The target is a DUF3572 domain-containing protein.

Target sequence: MRQDEAEVIGVQALGWIAAKDDLLDVFMGSSGVGLDMMRENAQDPEFLASVLDFLCLDDAWVTEFCESHDLPTDRPMRARQALPGGQQVHWT

Starting nanobody, numbered sequentially along the chain: QVQLQESGGGLVQAGGSLRLSCAASGNIDSNYWMGWYRQAPGKEREFVAGILLGYPNYADSVKGRFTISRDNAKNTVYLQMNSLKPEDTAVYYCAAGDLRTFIRYWGQGTQVTVSS

In silico complex, binder last:
């Protein structure tokens, strides 16, 4: 997956999280990443990577997001791997 | 600061259409998510549709019937509502969120009533 394709999925995930008041609050509280990692442009690839990291914490969130966007359920993880820092977390 | 003003609500028969508008004042840029929520009497407010950087998101109950769009030059978001049902009767609220600070702004709401 190309980085520009991964960034689109990142933006879609951010919009999906932002639409769900409860989930946005969880993102801000559990990641520790929101306010301190915010850049002048919320579309920053490093920030979008953190959004996808958060989404992928819960299989139900991934499933619901993917169904609402007609995406295969592996797509958020593949997008994360194409964003900054994704290849360093590839091992299992 | 951001202020939001909704318009376009009203009474419509089932199967009809309405178009809601929400004009934003203040300094809105690409870091702002914009969207619509609704609240029917005795129910919790629920998400309807949102848009970020041209990418829309819809609640399952309105997918295929409602279309959100945004005119960045006018700082205005629109909700085109087609095939309206009595279940769509609610006060519709415009919302905007600054994704850098997570501050949310709300409009005062516009009533949509769908008669059978």
């Amino acid at each position: 997956m190309r980085q520009d394709e991964a960034e689109v999925i990142g933006v879609q995930a951010l919009g999906w999280i932002a639409a769900k008041d409860d989930l946005l609050d969880v993102f801000m509280g559990s990641s520790g990443v929101g306010l301190d990692m915010m850049r002048e442009n919320a579309q920053d690839p490093e920030f979008l990577a953190s959004v996808l990291d958060f989404l992928c914490l819960d299989d139900a969130w991934v499933t619901e997001f993917c169904e609402s966007h007609d995406l295969p359920t592996d797509r958020p993880m593949r997008a994360r791997q194409a964003l900054p820092g994704g290849q360093q977390v590839h091992w299992t | 600061q951001v202020q939001l003003q909704e318009s376009g609500g009203g009474l419509v028969q089932a199967g009809g259409s309405l178009r809601l508008s929400c004009a934003a004042s203040g300094n809105i840029d690409s870091n702002y998510w914009m969207g619509w929520y609704r609240q029917a009497p005795g129910k919790e407010r629920e998400f309807v549709a949102g848009i970020l950087l041209g990418y829309p998101n819809y609640a399952d109950s309105v997918k295929g019937r409602f279309t959100i769009s945004r005119d960045n030059a006018k700082n205005t978001v629109y909700l085109q509502m087609n095939s309206l049902k009595p279940e769509d009767t609610a006060v519709y609220y415009c919302a905007a969120g600054d994704l850098r600070t997570f501050i949310r702004y709300w409009g005062q709401g516009t009533q949509v009533t769908v008669s059978s």

All structures and outcomes here come from model predictions, and none from experiment.

What happens in the first round, when Y55F removes a hydroxyl from the binder's CDR2? The change is predicted to impair binding. Y55 rests against V8, V11 and Q12 on a target helix, whereas the variant cannot be placed on the target with confidence. Phenylalanine keeps the ring, so the old contacts do not explain the loss. The starting sequence remains the working design.

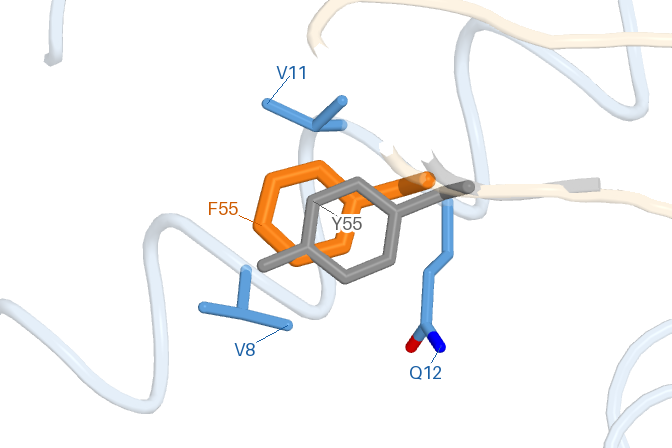
Y55F beside target V8, V11 and Q12, with the old side chain in gray, the new one in orange and target residues in blue. The close-ups each come from a single predicted structure, whose polar contacts are dashed; some don't hold up in repeat predictions, and the text doesn't count them.

How does the binder fare with N57V in CDR2 and R104K in CDR3? The modelled interaction gets much weaker, and both changes are dropped. N57 lies against target W16 and hydrogen-bonds to H69, while R104 forms a salt bridge with target D21. The variant has no reliable pose. Valine cannot make that side-chain hydrogen bond, and lysine offers its charge with a different geometry, but either change could be responsible.

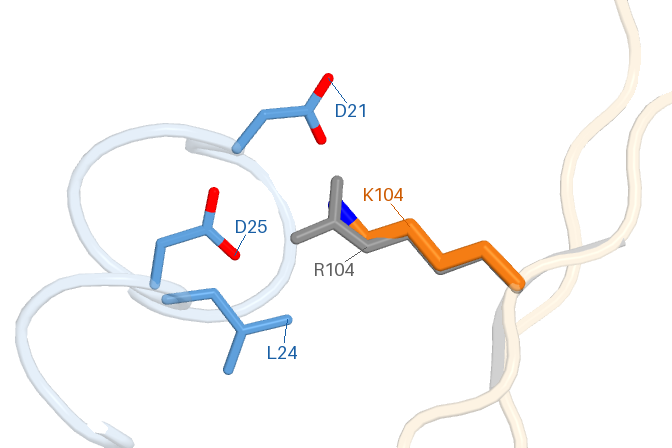
R104K near target D21, L24 and D25, with the variant laid onto the earlier design's pose.

What about S30D in CDR1 together with P56I in CDR2? This pair is predicted to be strongly deleterious and is discarded. Binder S30 hydrogen-bonds to Q43 in a target loop, and binder P56 only grazes target H69. With both replaced, the binder's placement becomes uncertain. A new negative charge near a loop carrying target E40 might be unwelcome, as might losing proline's backbone restraint.

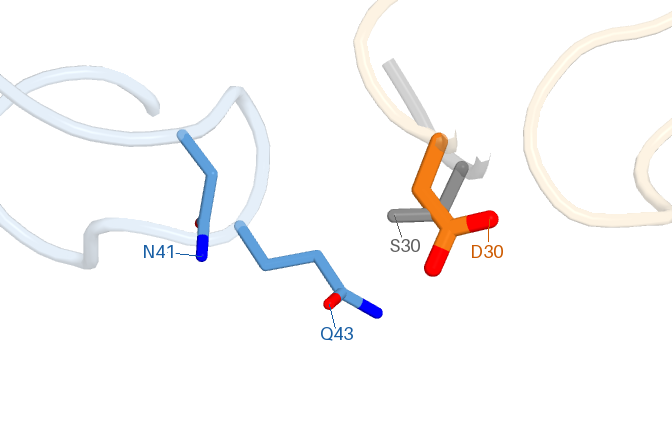
S30D near target N41 and Q43.

Suppose L52F puts an aromatic ring into CDR2? It is predicted to improve binding and enters the working design. F52 touches the same target helix residues as leucine: V11, L14 and G15. Glycine has no side chain, so a broad ring plausibly covers this shallow, nonpolar patch more fully. Elsewhere, binder L99 picks up target A18, and binder R100 gains contact with target A42 and a backbone hydrogen bond to R39. Binder N31 loses touch with target N41.

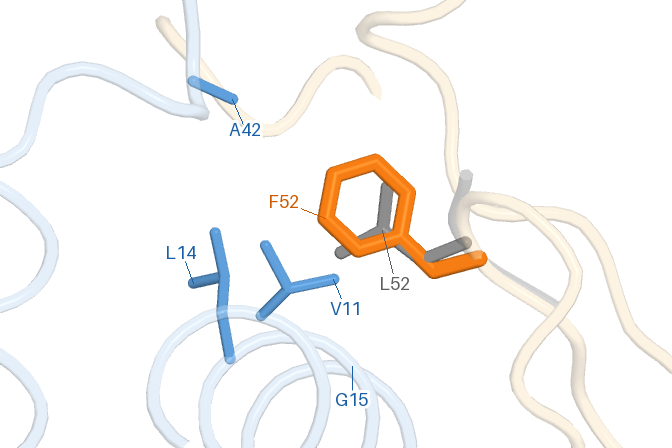
L52F with target V11, L14, G15 and A42.

What does G97L do in CDR3? The modelled interaction gets stronger, so leucine is carried forward. Binder G97 has no consistent partner, while L97 reaches target A18, which binder L99 gives up. In the binder framework, Y37 trades its hydrogen bond to the backbone of target A19 for one to D21, and R45 loses its salt bridge with D21. Binder R100 gains contact with target E40. Leucine may fill a gap or steady its own loop.

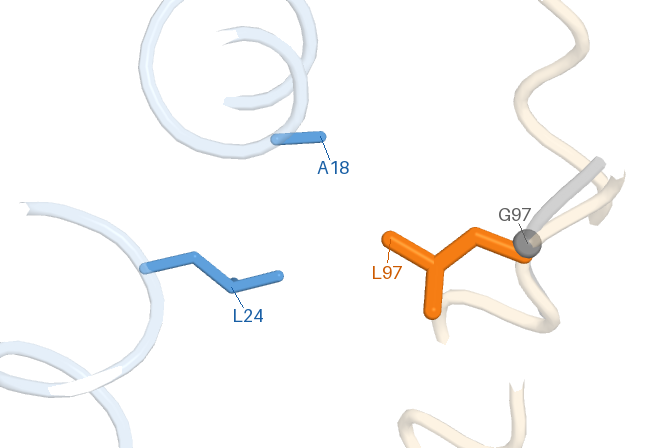
G97L near target A18 and L24.

And if CDR1 takes a tyrosine, through N31Y? The change is predicted to impair binding severely and is not kept. Binder N31 sits against target A42 and hydrogen-bonds to its backbone. Y31 touches R39 and A42 and bonds to the backbone of E40 instead. Some contacts appear elsewhere, but the hydrogen bonds from binder Y37 to target D21 and from binder N57 to target H69 vanish. The bulky ring seems to shift a fit that the small amide suits.

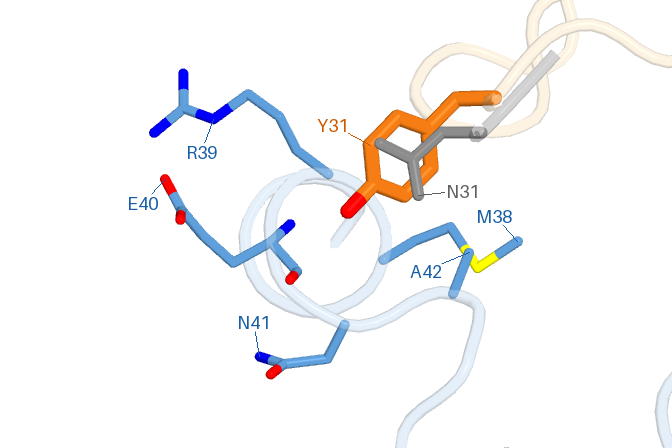
N31Y beside the target stretch from M38 to A42.

What comes of two smaller side chains, W33F in CDR1 and L53V in CDR2? Together they are predicted to be beneficial, and both join the working design. F33 still covers target G15, A18 and A19, though it lacks tryptophan's hydrogen bond to the G15 backbone. V53 keeps leucine's contacts with target V11 and Q43. Binder N57 gains target A19 but loses its bond to H69, while binder Y37 and L97 let go of target D21 and A18, respectively. Less bulk may seat the binder more snugly, but the contacts do not show why the pair helps or which change matters.

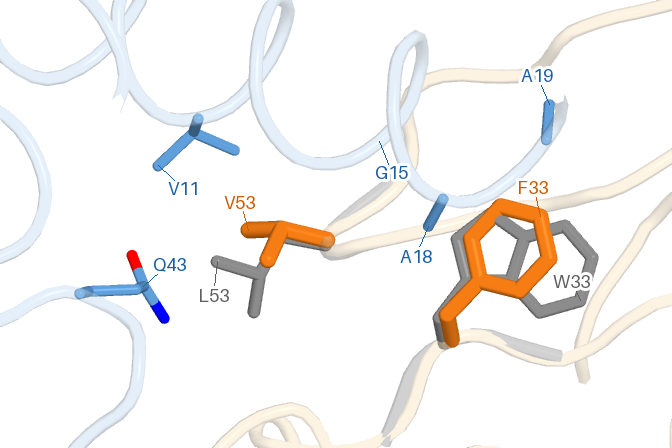
W33F and L53V with target V11, G15, A18, A19 and Q43.

Where do S30M in CDR1 and Y55D in CDR2 lead? The pair is predicted to be about neutral, so the working design stands. Binder M30 only brushes target Q43, as serine now does. D55 gives up tyrosine's contacts with target V8 and V11, keeps Q12 and adds a hydrogen bond to H69. That polar contact may offset the lost packing, although methionine's share is unknown.

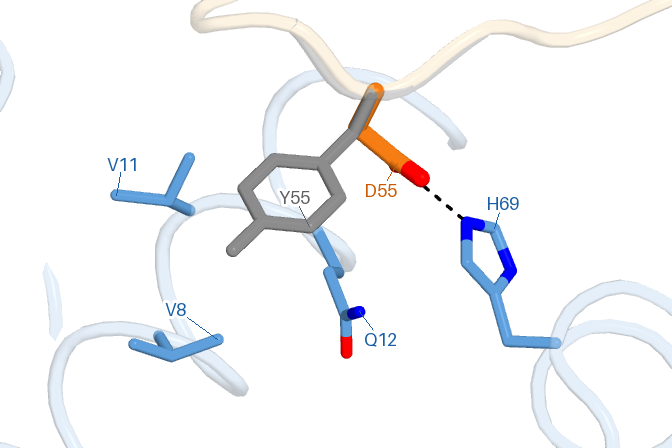
Y55D with target V8, V11, Q12 and H69.

How do two tyrosines in CDR2, F52Y and P56Y, affect the complex? The modelled interaction becomes far weaker, and neither is retained. Binder F52 covers target V11, L14 and G15, while P56 has no lasting contact. No dependable pose emerges for the variant. Burying a hydroxyl against that nonpolar patch could be costly, but replacing proline could also reshape the loop.

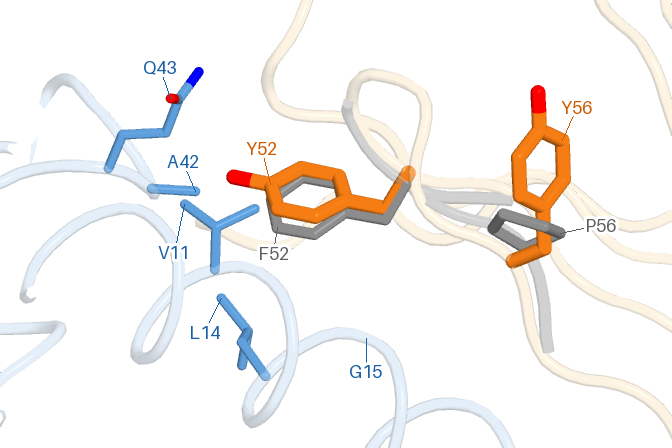
F52Y and P56Y near target V11, L14, G15, A42 and Q43, with the variant laid onto the earlier design's pose.

What does N31F bring to CDR1? It is predicted to be highly deleterious and is set aside. Binder N31 hydrogen-bonds to the backbone of target A42, something a phenylalanine side chain cannot do, and the variant's position is unresolved. Taken with N31Y, this suggests that a large ring fits poorly beside the target loop, with or without a hydroxyl.

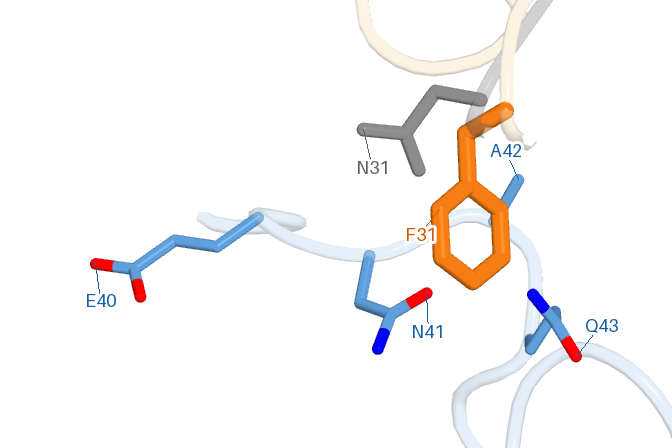
N31F near target E40, N41, A42 and Q43, with the variant laid onto the earlier design's pose.

What follows when L99R adds a charge to CDR3? Binding is predicted to suffer greatly, so leucine stays. Binder L99 nestles against target L14, and with arginine the model finds no convincing arrangement. A charged group is expensive to remove from water, and this hydrophobic spot probably offers it no partner in return.

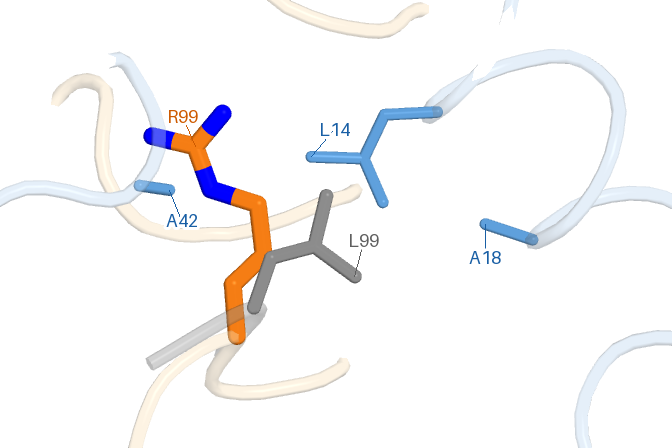
L99R near target L14, A18 and A42, with the variant laid onto the earlier design's pose.

How does S30T in CDR1 combine with P56E in CDR2? The pair is predicted to impair binding and is left behind. Binder T30 makes a hydrogen bond to target Q43, which serine only skims, and binder E56 comes into faint contact with target H69. These contacts do not account for the decline. Every variant that replaces P56 has fared worse, hinting at a role in loop shape, though each also carries a second change.

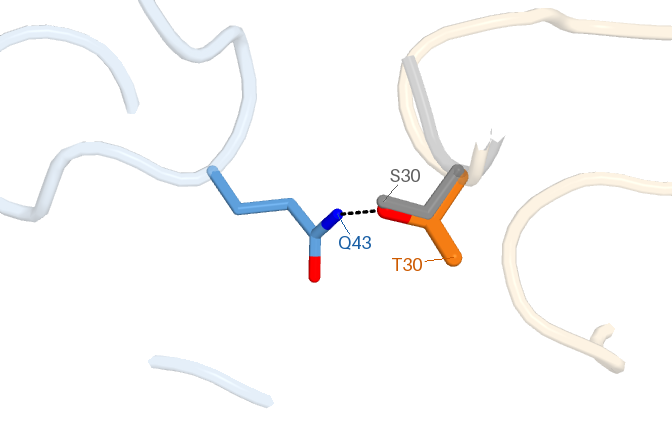
S30T beside target Q43.

What is the effect of Y55S in CDR2 with F102V in CDR3? The modelled interaction weakens, and the working design is unchanged. Binder S55 keeps target Q12 but loses V8 and V11. Binder V102 keeps target L24 and M28 but no longer reaches F27. The salt bridge from binder R104 to target D21 also goes, while binder Y37, N57 and L97 gain contacts. Reduced hydrophobic coverage is a likely cause, but the cost cannot be divided between the two changes.

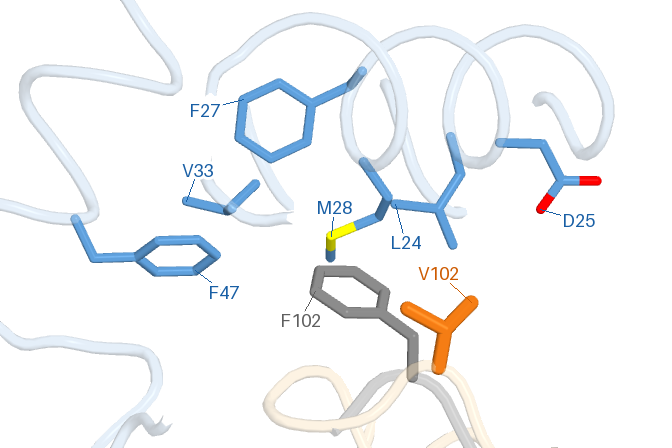
F102V with target L24, D25, F27, M28, V33 and F47.

And R100Y, in CDR3? This change is predicted to be very deleterious, and arginine is kept. Binder R100 runs along target E40, N41 and A42. Y100 lies against R39, E40 and N41 and hydrogen-bonds to the R39 backbone. Binder S30, N31 and L99 gain contacts, but binder F102 slips off target F27. A flexible, positive side chain may suit this loop and its acidic E40 better than a rigid ring, even without a salt bridge.

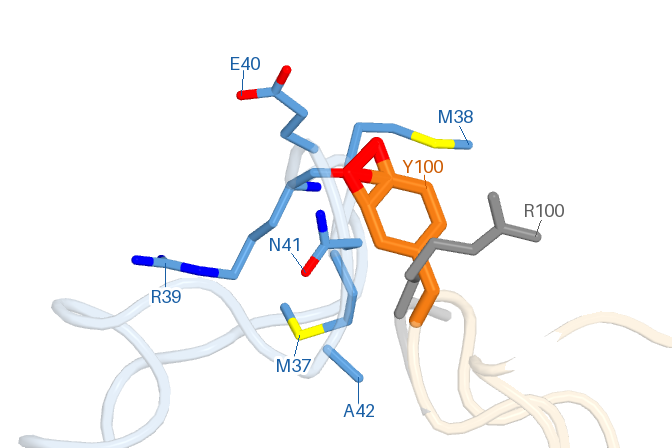
R100Y beside the target stretch from M37 to A42.

What if F52L returns leucine to CDR2 in the present background? The reversal is predicted to impair binding, so phenylalanine remains. Binder L52 touches the same target V11, L14 and G15, and binder S30 regains a hydrogen bond to target Q43. This agrees with the L52F round and suggests that how fully the patch is covered matters more than which residues are touched.

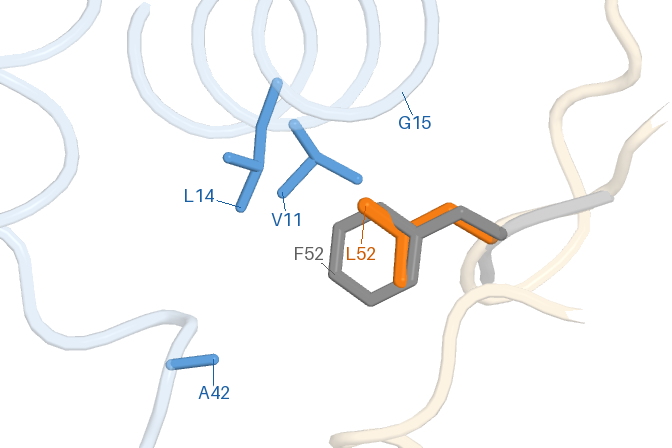
F52L with target V11, L14, G15 and A42.

How does methionine, through F52M, compare at that position? The modelled interaction gets weaker, and the change is not adopted. Binder M52 touches only target G15, losing V11 and L14. Although nonpolar, its narrow, flexible chain apparently cannot span the patch as the ring does.

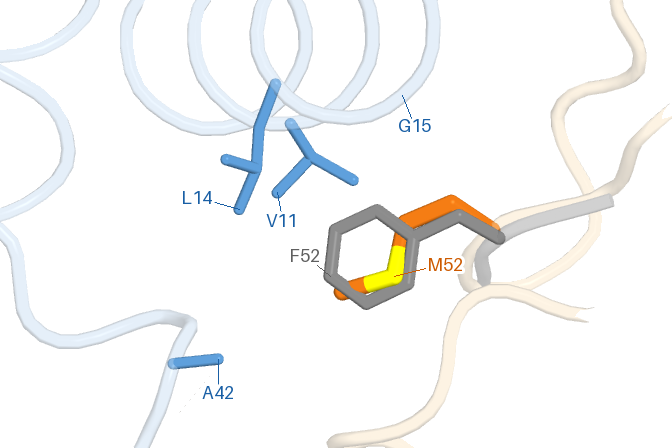
F52M with target V11, L14, G15 and A42.

The best design overall carries W33F, L52F, L53V and G97L. It is predicted to bind far better than the starting nanobody, with a confidently modelled interface.

Final sequence: QVQLQESGGGLVQAGGSLRLSCAASGNIDSNYFMGWYRQAPGKEREFVAGIFVGYPNYADSVKGRFTISRDNAKNTVYLQMNSLKPEDTAVYYCAALDLRTFIRYWGQGTQVTVSS

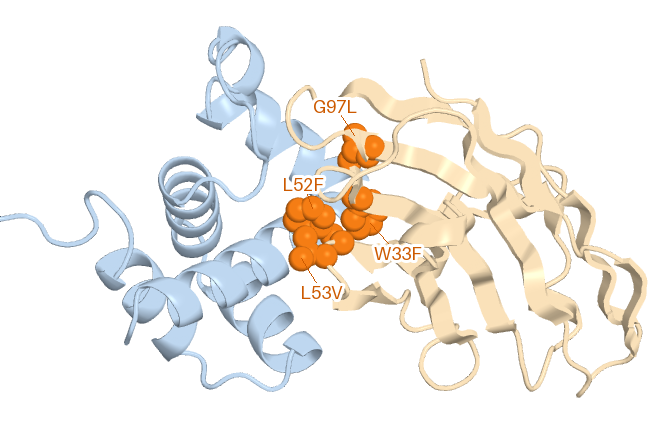
The whole final complex, with the target in pale blue, the binder in pale orange and side chains that differ from the start as orange spheres.

For this target, the predictions favor close nonpolar coverage of the helix face formed by V11, L14, G15, A18 and A19. Binder F52 has the clearest support, outperforming both leucine and methionine. Binder F33, F47, V53, N57 and L99 complete that surface, with F33 and V53 supported only as a pair. Leucine is favored over glycine at binder position 97, although it has no steady target contact in the final model. Binder F102 covers a second hydrophobic patch at target L24, F27 and M28.

Around the edges, the predictions favor the small amide of binder N31 against the target A42 backbone and the long, positive R100 along target E40 to A42. Binder R104 supplies a salt bridge to target D21, though it is never changed alone. Binder Y55 covers target V8, V11 and Q12, and aspartate appears tolerable there when paired with S30M.

The predictions argue against aromatic rings at binder positions 31 and 100, arginine at 99 and phenylalanine at 55. With less certainty, because the evidence comes from paired changes, they also discourage replacing P56, adding a hydroxyl to F52 or shrinking F102. An extra hydrogen bond does not by itself signal stronger predicted binding here, and a good fit on the hydrophobic surface appears to count for more.